Designing a minibinder against a clostridial flavodoxin domain

A helix-borne tryptophan stands out among the leucines, methionines and lysines of our binding site. The target is a flavodoxin domain-containing protein from Clostridia, possibly just one domain of it.

Target sequence: MKQTVVLYKSKYGAAKKYAGWIQEALSCDAYQVGEFQWEAITKYDLVILAGGIYAGGISIVKDLKKHLTALADKELILFAAGASPFDQKMLEELKLRNTETLHREIPIFYGRGAFDEEKMTVIDRMLCRMLKKSLSKKEPKDFEPWMKELFEWDGKGCDWTDPKYLEELLAYTKAFESAGKDNR

Starting minibinder, with 68 residues and three helices: SDDEEFEESLPALTPRQKRKLRRMYRQGKRNVEALEAGAGEEDLDWDVLFDDPDVPENQRLVAMYLFQ

The predicted pose of the binder on its target:
């Protein structure tokens, strides 16, 4: 009986939203990583780690380095929330960085993120306004998905999170559960 | 401060991309200060997103910063 937990670290709420959707889809436990009691890790077989992309990394990875020994026998999955559209080269770079930091090959999945309107500074609001004005010269048929969503969220901030970005992660977890823990 | 929060929130970017994003952040800051000092919207500086040869990249960089 494989047990799953989602640990998340979220500055703007996107990784928390994805963790909630994973929790619902897998009927698993979920905790903010800073509140997780690490003694409990022994009951889990799969640990899903959801964080935002910051300064050349995924936010939750630094918190996990303190617990590498406890995670040595666990299957790990990273989920990264960021603003850019899916970019295969970016995912490969993140995978290599985490492999070097954690000394493990860990699958990474990506979903588009958001920002919390309450956490936008006045300068962030100005940058958002400048971006919208610049994009308004483009014809709607030439919009990338993130551009279209930016205008749909006008006045509320920007939230591009979508459960569809979890489809690959969820397929992976089902394959893991099916691939045979026969020697368990 | 806002400047420290900006630096802590920078996405994974090359040094060149970070320099471009910092320039756009500073322009946004100047625009906010101008409005607070009584300037009209027509007096605001928007050139990095309208008249720069790298406008498509600049748009993407701001989006990456805002929506992480």
């Amino acid at each position: 009986m494989k047990q799953t937990v989602v640990l998340y670290k979220s500055k703007y709420g996107a990784a928390k939203k994805y963790a909630g959707w994973i929790q619902e889809a897998l009927s698993c436990d979920a905790y903010q990583v800073g509140e997780f009691q690490w003694e409990a890790i022994t009951k889990y077989d799969l640990v899903i780690l959801a964080g935002g992309i910051y300064a050349g990394g995924i936010s939750i990875v630094k918190d996990l380095k303190k617990h590498l020994t406890a995670l040595a026998d666990k299957e790990l999955i990273l989920f990264a929330a960021g603003a850019s559209p899916f970019d295969q080269k970016m995912l490969e770079e993140l995978k290599l960085r985490n492999t070097e930091t954690l000394h493990r090959e860990i699958p990474i999945f990506y979903g588009r993120g958001a920002f919390d309107e309450e956490k936008m500074t006045v300068i962030d609001r100005m940058l958002c306004r400048m971006l919208k004005k610049s994009l308004s010269k483009k014809e709607p048929k030439d919009f990338e998905p993130w551009m279209k969503e930016l205008f749909e969220w006008d006045g509320k901030g920007c939230d591009w999170t979508d459960p569809k970005y979890l489809e690959e992660l969820l397929a992976y977890t089902k394959a893991f559960e099916s691939a045979g823990k026969d020697n368990r | 401060s806002d400047d420290e929060e900006f630096e802590e929130s920078l996405p994974a970017l090359t040094p060149r991309q970070k320099r471009k994003l910092r320039r756009m952040y500073r322009q946004g800051k100047r625009n906010v200060e101008a409005l607070e000092a009584g300037a009209g919207e027509e007096d605001l500086d928007w050139d990095v997103l309208f008249d720069d040869p790298d406008v498509p990249e600049n748009q993407r960089l701001v989006a990456m910063y805002l929506f992480q």

Every structure and binding effect here is computed rather than measured. All mutations are in the binder, and each trial is compared with the current lead, the best design so far.

1. Problem: Can Met24→Phe + Phe50→Asn + Pro56→Asp be regarded as beneficial for engaging the target? Solution: Yes, it is predicted to be beneficial, and it becomes the current lead. In the binder's loop, Asn50 gives up phenylalanine's contact with target Lys133 but hydrogen-bonds to target Ser134. On helix 3, Asp56 forms a salt bridge with target Lys138, where proline had no steady partner. Position 24 on helix 2 stays peripheral. Polar groups plausibly suit this lysine-rich edge, though no single mutation can take the credit.

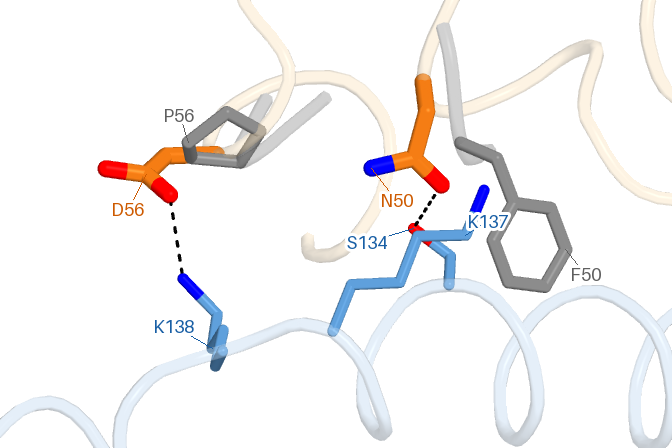
Phe50→Asn + Pro56→Asp near target Ser134, Lys137 and Lys138, with old side chains gray, new ones orange and target residues blue. Here and below, any dashes link polar atoms that lie close in one sampled model; the text goes by what most predictions agree on, which may be fewer bonds.

2. Problem: Does the Ala12→Arg + Gln59→Phe + Leu66→Phe variant gain or lose affinity? Solution: It loses predicted affinity. Loop residue Ala12 rested on target Lys62, whereas arginine only skims the surface. Both helix 3 phenylalanines find additional hydrophobic partners, but position 59 forfeits hydrogen bonds to target Ser134 and Lys138. The lost contacts may outweigh the new ones.

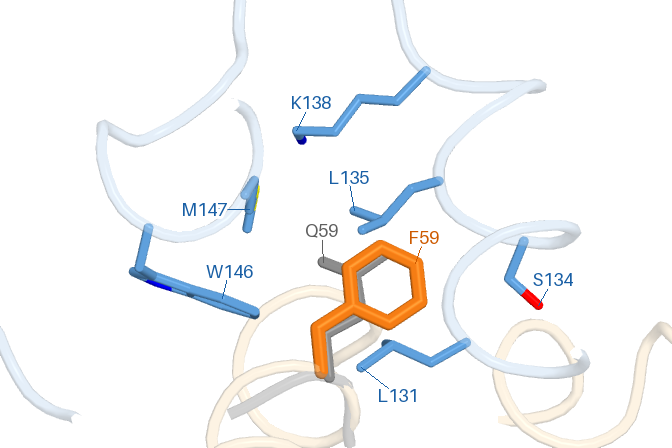
Gln59→Phe among target Leu131, Ser134, Lys138 and Trp146.

3. Problem: What binding outcome should we expect from Val32→Ala? Solution: Likely comparable to the current lead. Valine on helix 2 lies against target Val122, Ile123 and Met126, a patch alanine hardly reaches. Binder Leu35 settles onto target Met126, perhaps compensating.

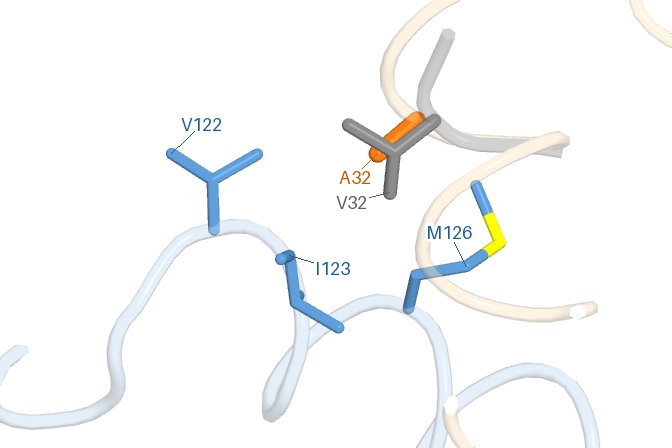
Val32→Ala opposite target Val122, Ile123 and Met126.

4. Problem: What's Pro11→Trp likely to do to binding? Solution: It is predicted to enhance it, and joins the current lead. This loop proline had no lasting contact, while tryptophan lies against target Gly57, Val61 and Lys62. Its binder neighbours Ala12 and Leu13 also engage target Arg97 and Ala55, respectively. The broad indole ring probably anchors the loop.

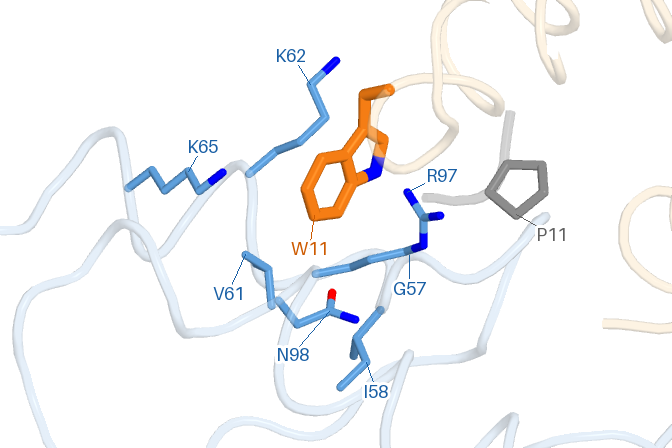
Pro11→Trp beside target Gly57, Val61, Lys62 and Arg97.

5. Problem: Can Leu44→Met be regarded as beneficial? Solution: No, it is computed to be inconsequential. The loop leucine only grazes target Met126, and methionine finds no steady partner, so little seems to be at stake.

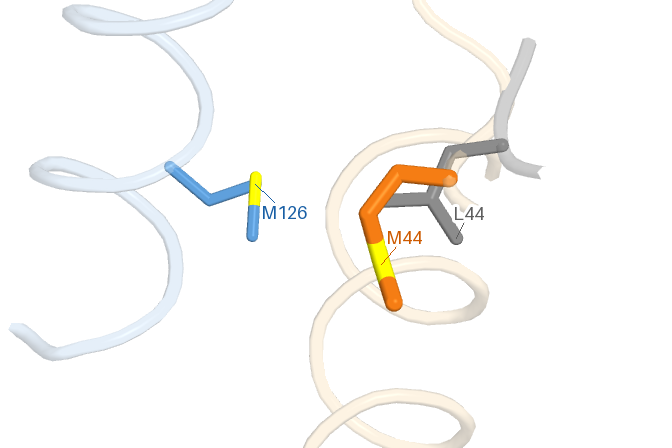
Leu44→Met near target Met126.

6. Problem: Does Phe67→Leu gain or lose affinity? Solution: Neither; predicted affinity is about the same. At the end of helix 3, leucine keeps target Phe115 and Leu150, loses target Cys128 and Trp153, and adds a backbone hydrogen bond with target Ala83. This hydrophobic pocket apparently does not require a ring.

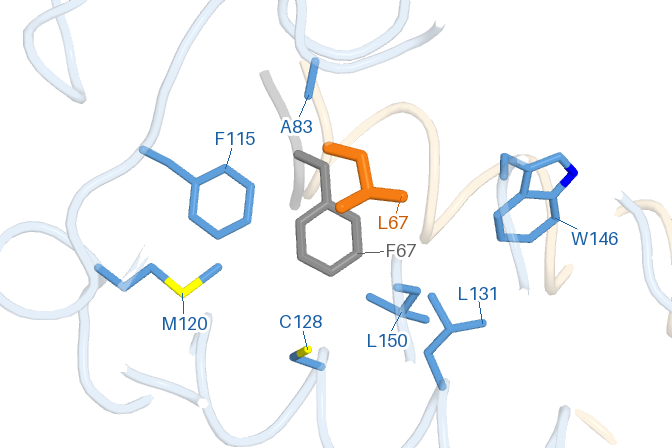
Phe67→Leu among target Ala83, Phe115, Cys128 and Leu150.

7. Problem: How should Gln68→Phe fare against the current lead? Solution: Expect comparable binding. The binder's last residue moves from target Ile53 and Tyr54 to target Ala83, Ser84 and Trp146, seemingly an even exchange.

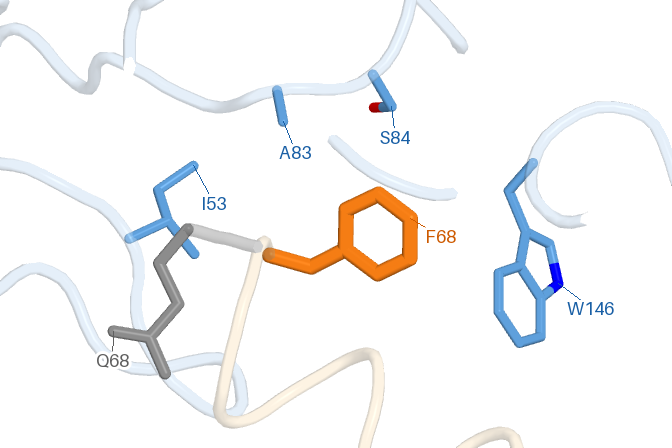
Gln68→Phe with target Ile53, Ala83, Ser84 and Trp146.

8. Problem: What's Val32→Met + Glu41→Trp + Asn50→Ser likely to do to binding? Solution: Little or nothing, by prediction. Of valine's partners, Met32 retains only target Met126. In the loop, Trp41 replaces a salt bridge to target Arg129 with packing against that arginine and target Met126, while Ser50 loses the hydrogen bond to target Ser134. The added packing may offset the losses.

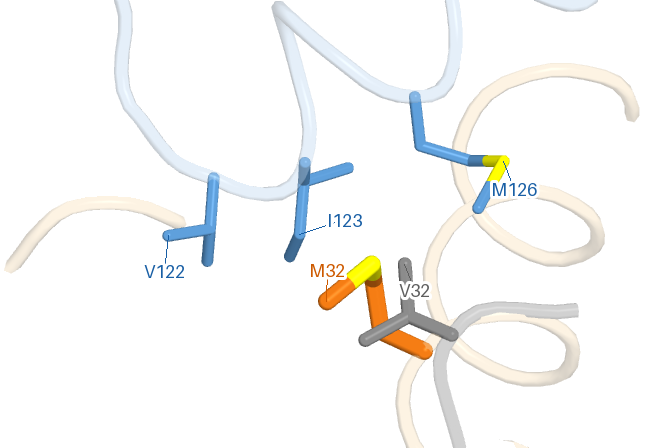
Val32→Met facing target Val122, Ile123 and Met126.

9. Problem: Can Asp2→Glu + Leu35→Phe be considered beneficial? Solution: No, the modelled effect is inconsequential. On helix 1, the longer glutamate keeps its contact with target Thr121, adds a hydrogen bond to it and reaches target Ile123. On helix 2, Phe35 loses leucine's glancing contacts. The extra hydrogen bond may be worth little because water competes for it.

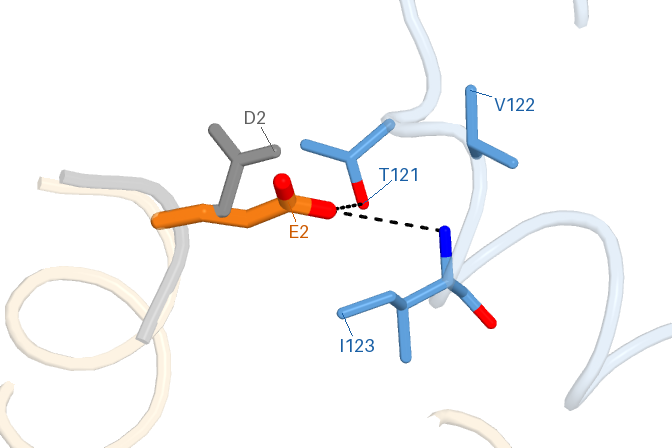
Asp2→Glu beside target Thr121, Val122 and Ile123.

10. Problem: Does Trp11→Asp + Lys29→Val + Val32→Ile gain or lose affinity? Solution: It is predicted to lose affinity. Both helix 2 replacements keep their partners, including target Ile123. Asp11 forms a salt bridge with target Lys62 but abandons target Gly57 and Val61. Losing the indole is the likeliest cause, in keeping with trial 4, although it is not isolated here.

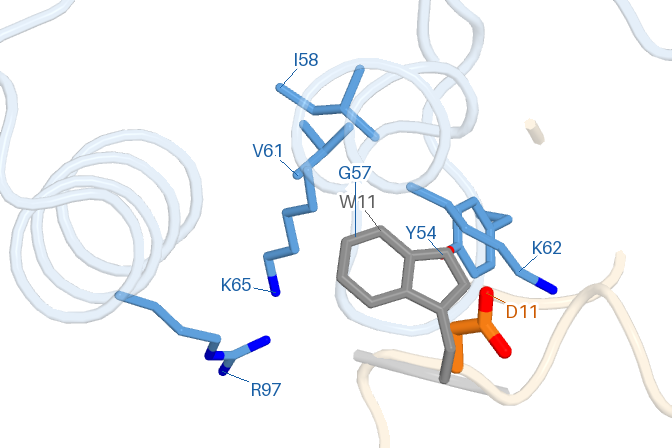
Trp11→Asp near target Gly57, Val61 and Lys62.

11. Problem: What is the expected outcome of Gly28→Leu + Leu49→Ala + Phe67→Leu? Solution: Binding is expected to be impaired. In the loop, Ala49 touches target Met130 instead of target Leu131 and Ser134. On helix 2, Leu28 presses against target Met126 and Leu127, while binder Gln27 loses target Met130. Leu67 still meets target Phe115 and was neutral alone, so suspicion falls on position 28, position 49 or the combination.

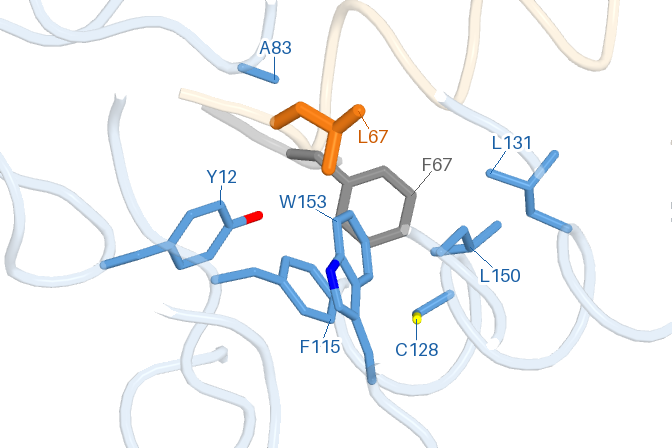
Phe67→Leu among target Phe115, Cys128, Leu150 and Trp153.

12. Problem: What's Asn31→Asp + Leu49→Phe likely to do? Solution: Likely nothing to predicted binding. Position 31 on helix 2 stays against target Met126. Phe49 keeps leucine's partners and adds target Met130, though binder Asn50 lets go of target Ser134. Position 49 appears to have room for a larger hydrophobic group.

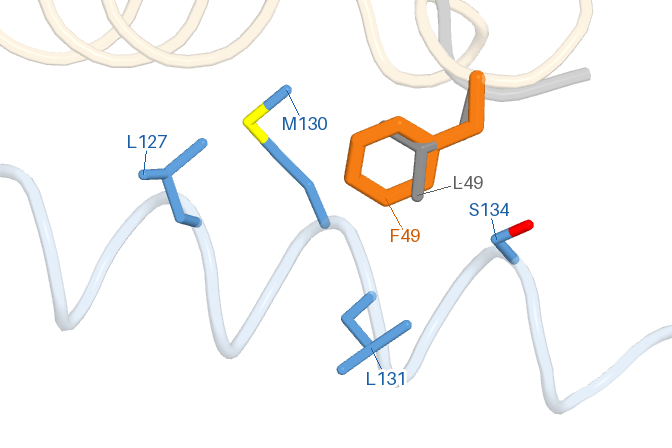
Leu49→Phe beside target Met130, Leu131 and Ser134.

13. Problem: Can Gln17→Asn + Gln59→His be regarded as beneficial? Solution: No, it is predicted to be inconsequential. The shorter Asn17 on helix 2 loses a hydrogen bond to target Arg97. His59 loses the one to target Lys138 but reaches target Trp146. Unlike phenylalanine in trial 2, it still hydrogen-bonds to target Ser134, which may be why it is tolerated.

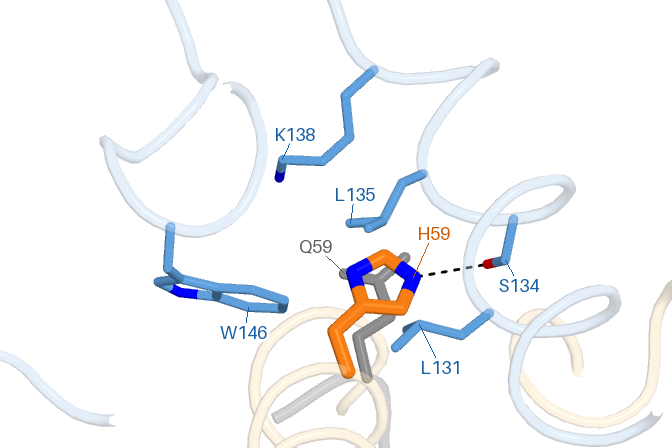
Gln59→His with target Leu131, Ser134, Lys138 and Trp146.

14. Problem: Does Arg60→Leu + Leu66→Ile + Phe67→Leu gain or lose affinity? Solution: Neither; computed affinity is essentially unchanged. Along helix 3, Leu60 trades a salt bridge with target Glu144 for contact with target Trp146. Ile66 keeps target Cys128 and gains target Leu131 while shedding its other partners, and Leu67 holds target Phe115 and Trp153. This nonpolar surface seems to accept several arrangements.

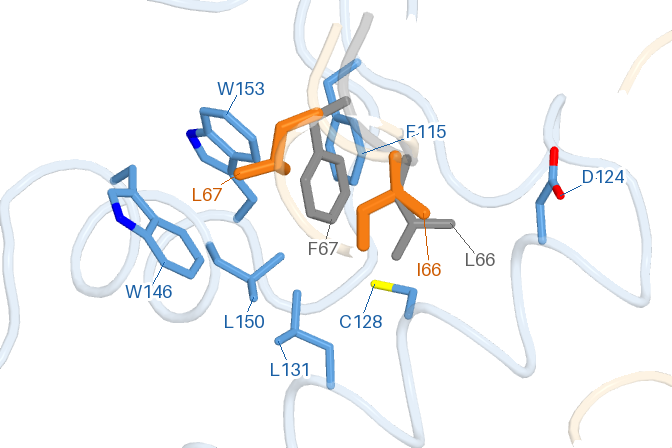
Leu66→Ile + Phe67→Leu among target Phe115, Cys128, Leu131 and Trp153.

15. Problem: What should we expect of Gln68→Tyr relative to the current lead? Solution: Comparable predicted binding. The terminal residue leaves target Ile53 and Tyr54 for target Ser84. As in trial 7, an aromatic ring here changes partners without evident profit.

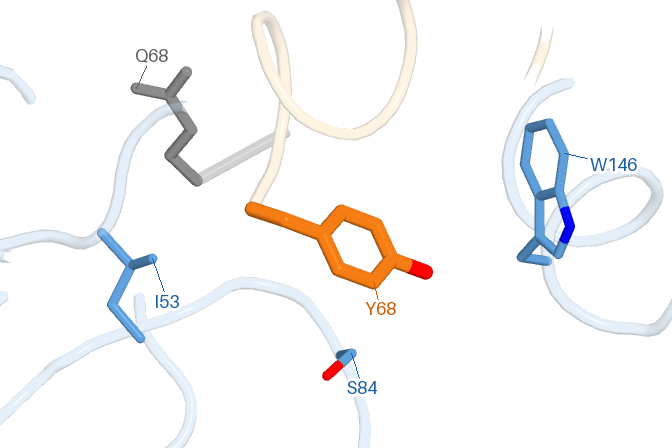
Gln68→Tyr near target Ile53, Ser84 and Trp146.

16. Problem: What's Glu41→Trp + Asn50→Gln likely to do to binding? Solution: No real change is predicted. Trp41 again exchanges the salt bridge with target Arg129 for packing, and Gln50 preserves the hydrogen bond to target Ser134. Each may be an adequate stand-in.

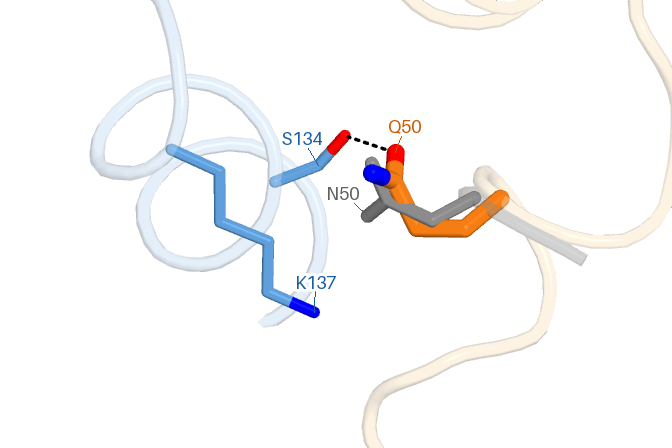
Asn50→Gln beside target Ser134 and Lys137.

17. Problem: Can Ser9→His + Val55→Thr be regarded as beneficial? Solution: Yes, it is predicted to be beneficial, and both mutations enter the current lead. On helix 1, histidine rests against target Tyr54, which serine only brushed, and binder Glu5 gains a salt bridge with target Lys11. Position 55 on helix 3 scarcely reaches target Ser134 either way. The contacts point toward helix 1, but neither mutation is tested alone.

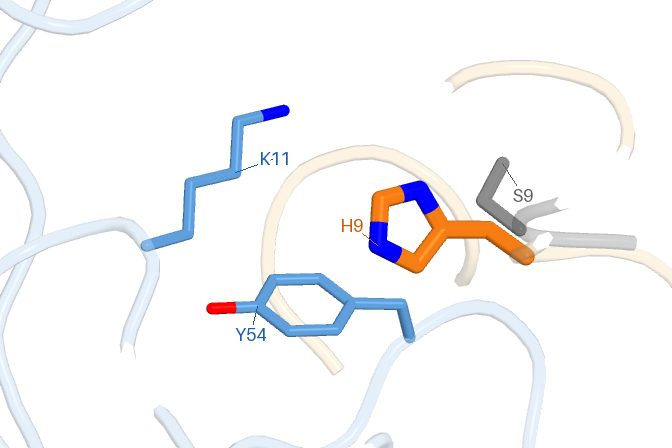
Ser9→His with target Lys11 and Tyr54.

18. Problem: Does His9→Met + Trp46→Leu + Asp56→Trp gain or lose affinity? Solution: Neither; modelled affinity stays about level. Met9 still covers target Tyr54. Loop residue Leu46 keeps target Lys133 but releases target Met126, Arg129 and Met130. Trp56 swaps a salt bridge for packing against target Lys138, Asp142 and Met147, and binder Asp47 pairs with target Lys133. Gains and losses may cancel.

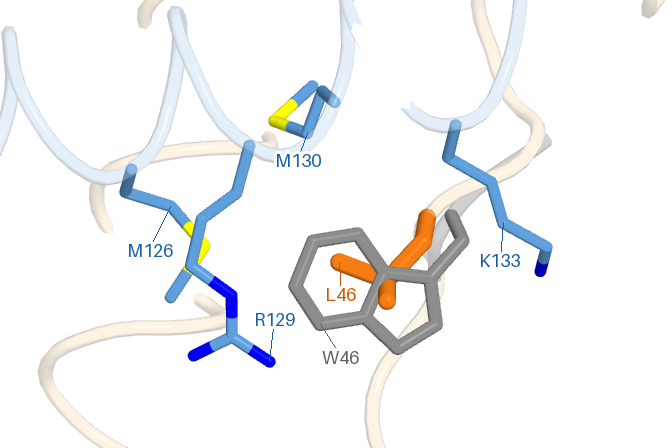
Trp46→Leu opposite target Met126, Arg129, Met130 and Lys133.

The best design overall comes from trial 17 and is predicted to be far better than the start. It carries Ser9→His + Pro11→Trp + Met24→Phe + Phe50→Asn + Val55→Thr + Pro56→Asp, and its interface is modelled with confidence.

Final sequence: SDDEEFEEHLWALTPRQKRKLRRFYRQGKRNVEALEAGAGEEDLDWDVLNDDPDTDENQRLVAMYLFQ

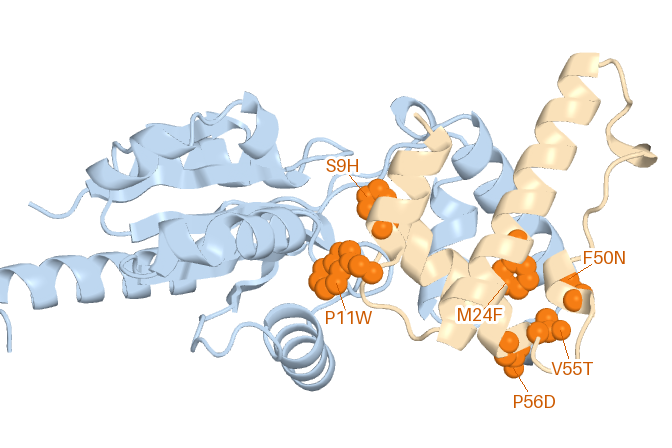
The whole final complex, target pale blue and binder pale orange, with side chains that differ from the start as orange spheres.

What, then, does this target want? The predictions favor hydrophobic side chains at binder positions 66 and 67, against the surface around target Phe115, Cys128 and Leu150, with some freedom of shape. Helix 2 and binder Trp46 cover the patch around target Ile123, Met126 and Met130. The clearest single gain is tryptophan at position 11, against target Gly57, Val61 and Lys62.

With less certainty, since these mutations came in groups, the predictions favor a residue at binder position 9 long enough to reach target Tyr54, a sizeable hydrophobic residue at 49, and hydrogen-bonding groups at 50 and 59 facing target Ser134. Aspartate at 56 suits target Lys138, though neither it nor Asn50 appears indispensable. The changes to avoid, each seen only within a losing combination, are aspartate at 11, arginine at 12, leucine at 28, alanine at 49 and phenylalanine at 59 or 66. Aromatic bulk at position 68 brings no predicted reward.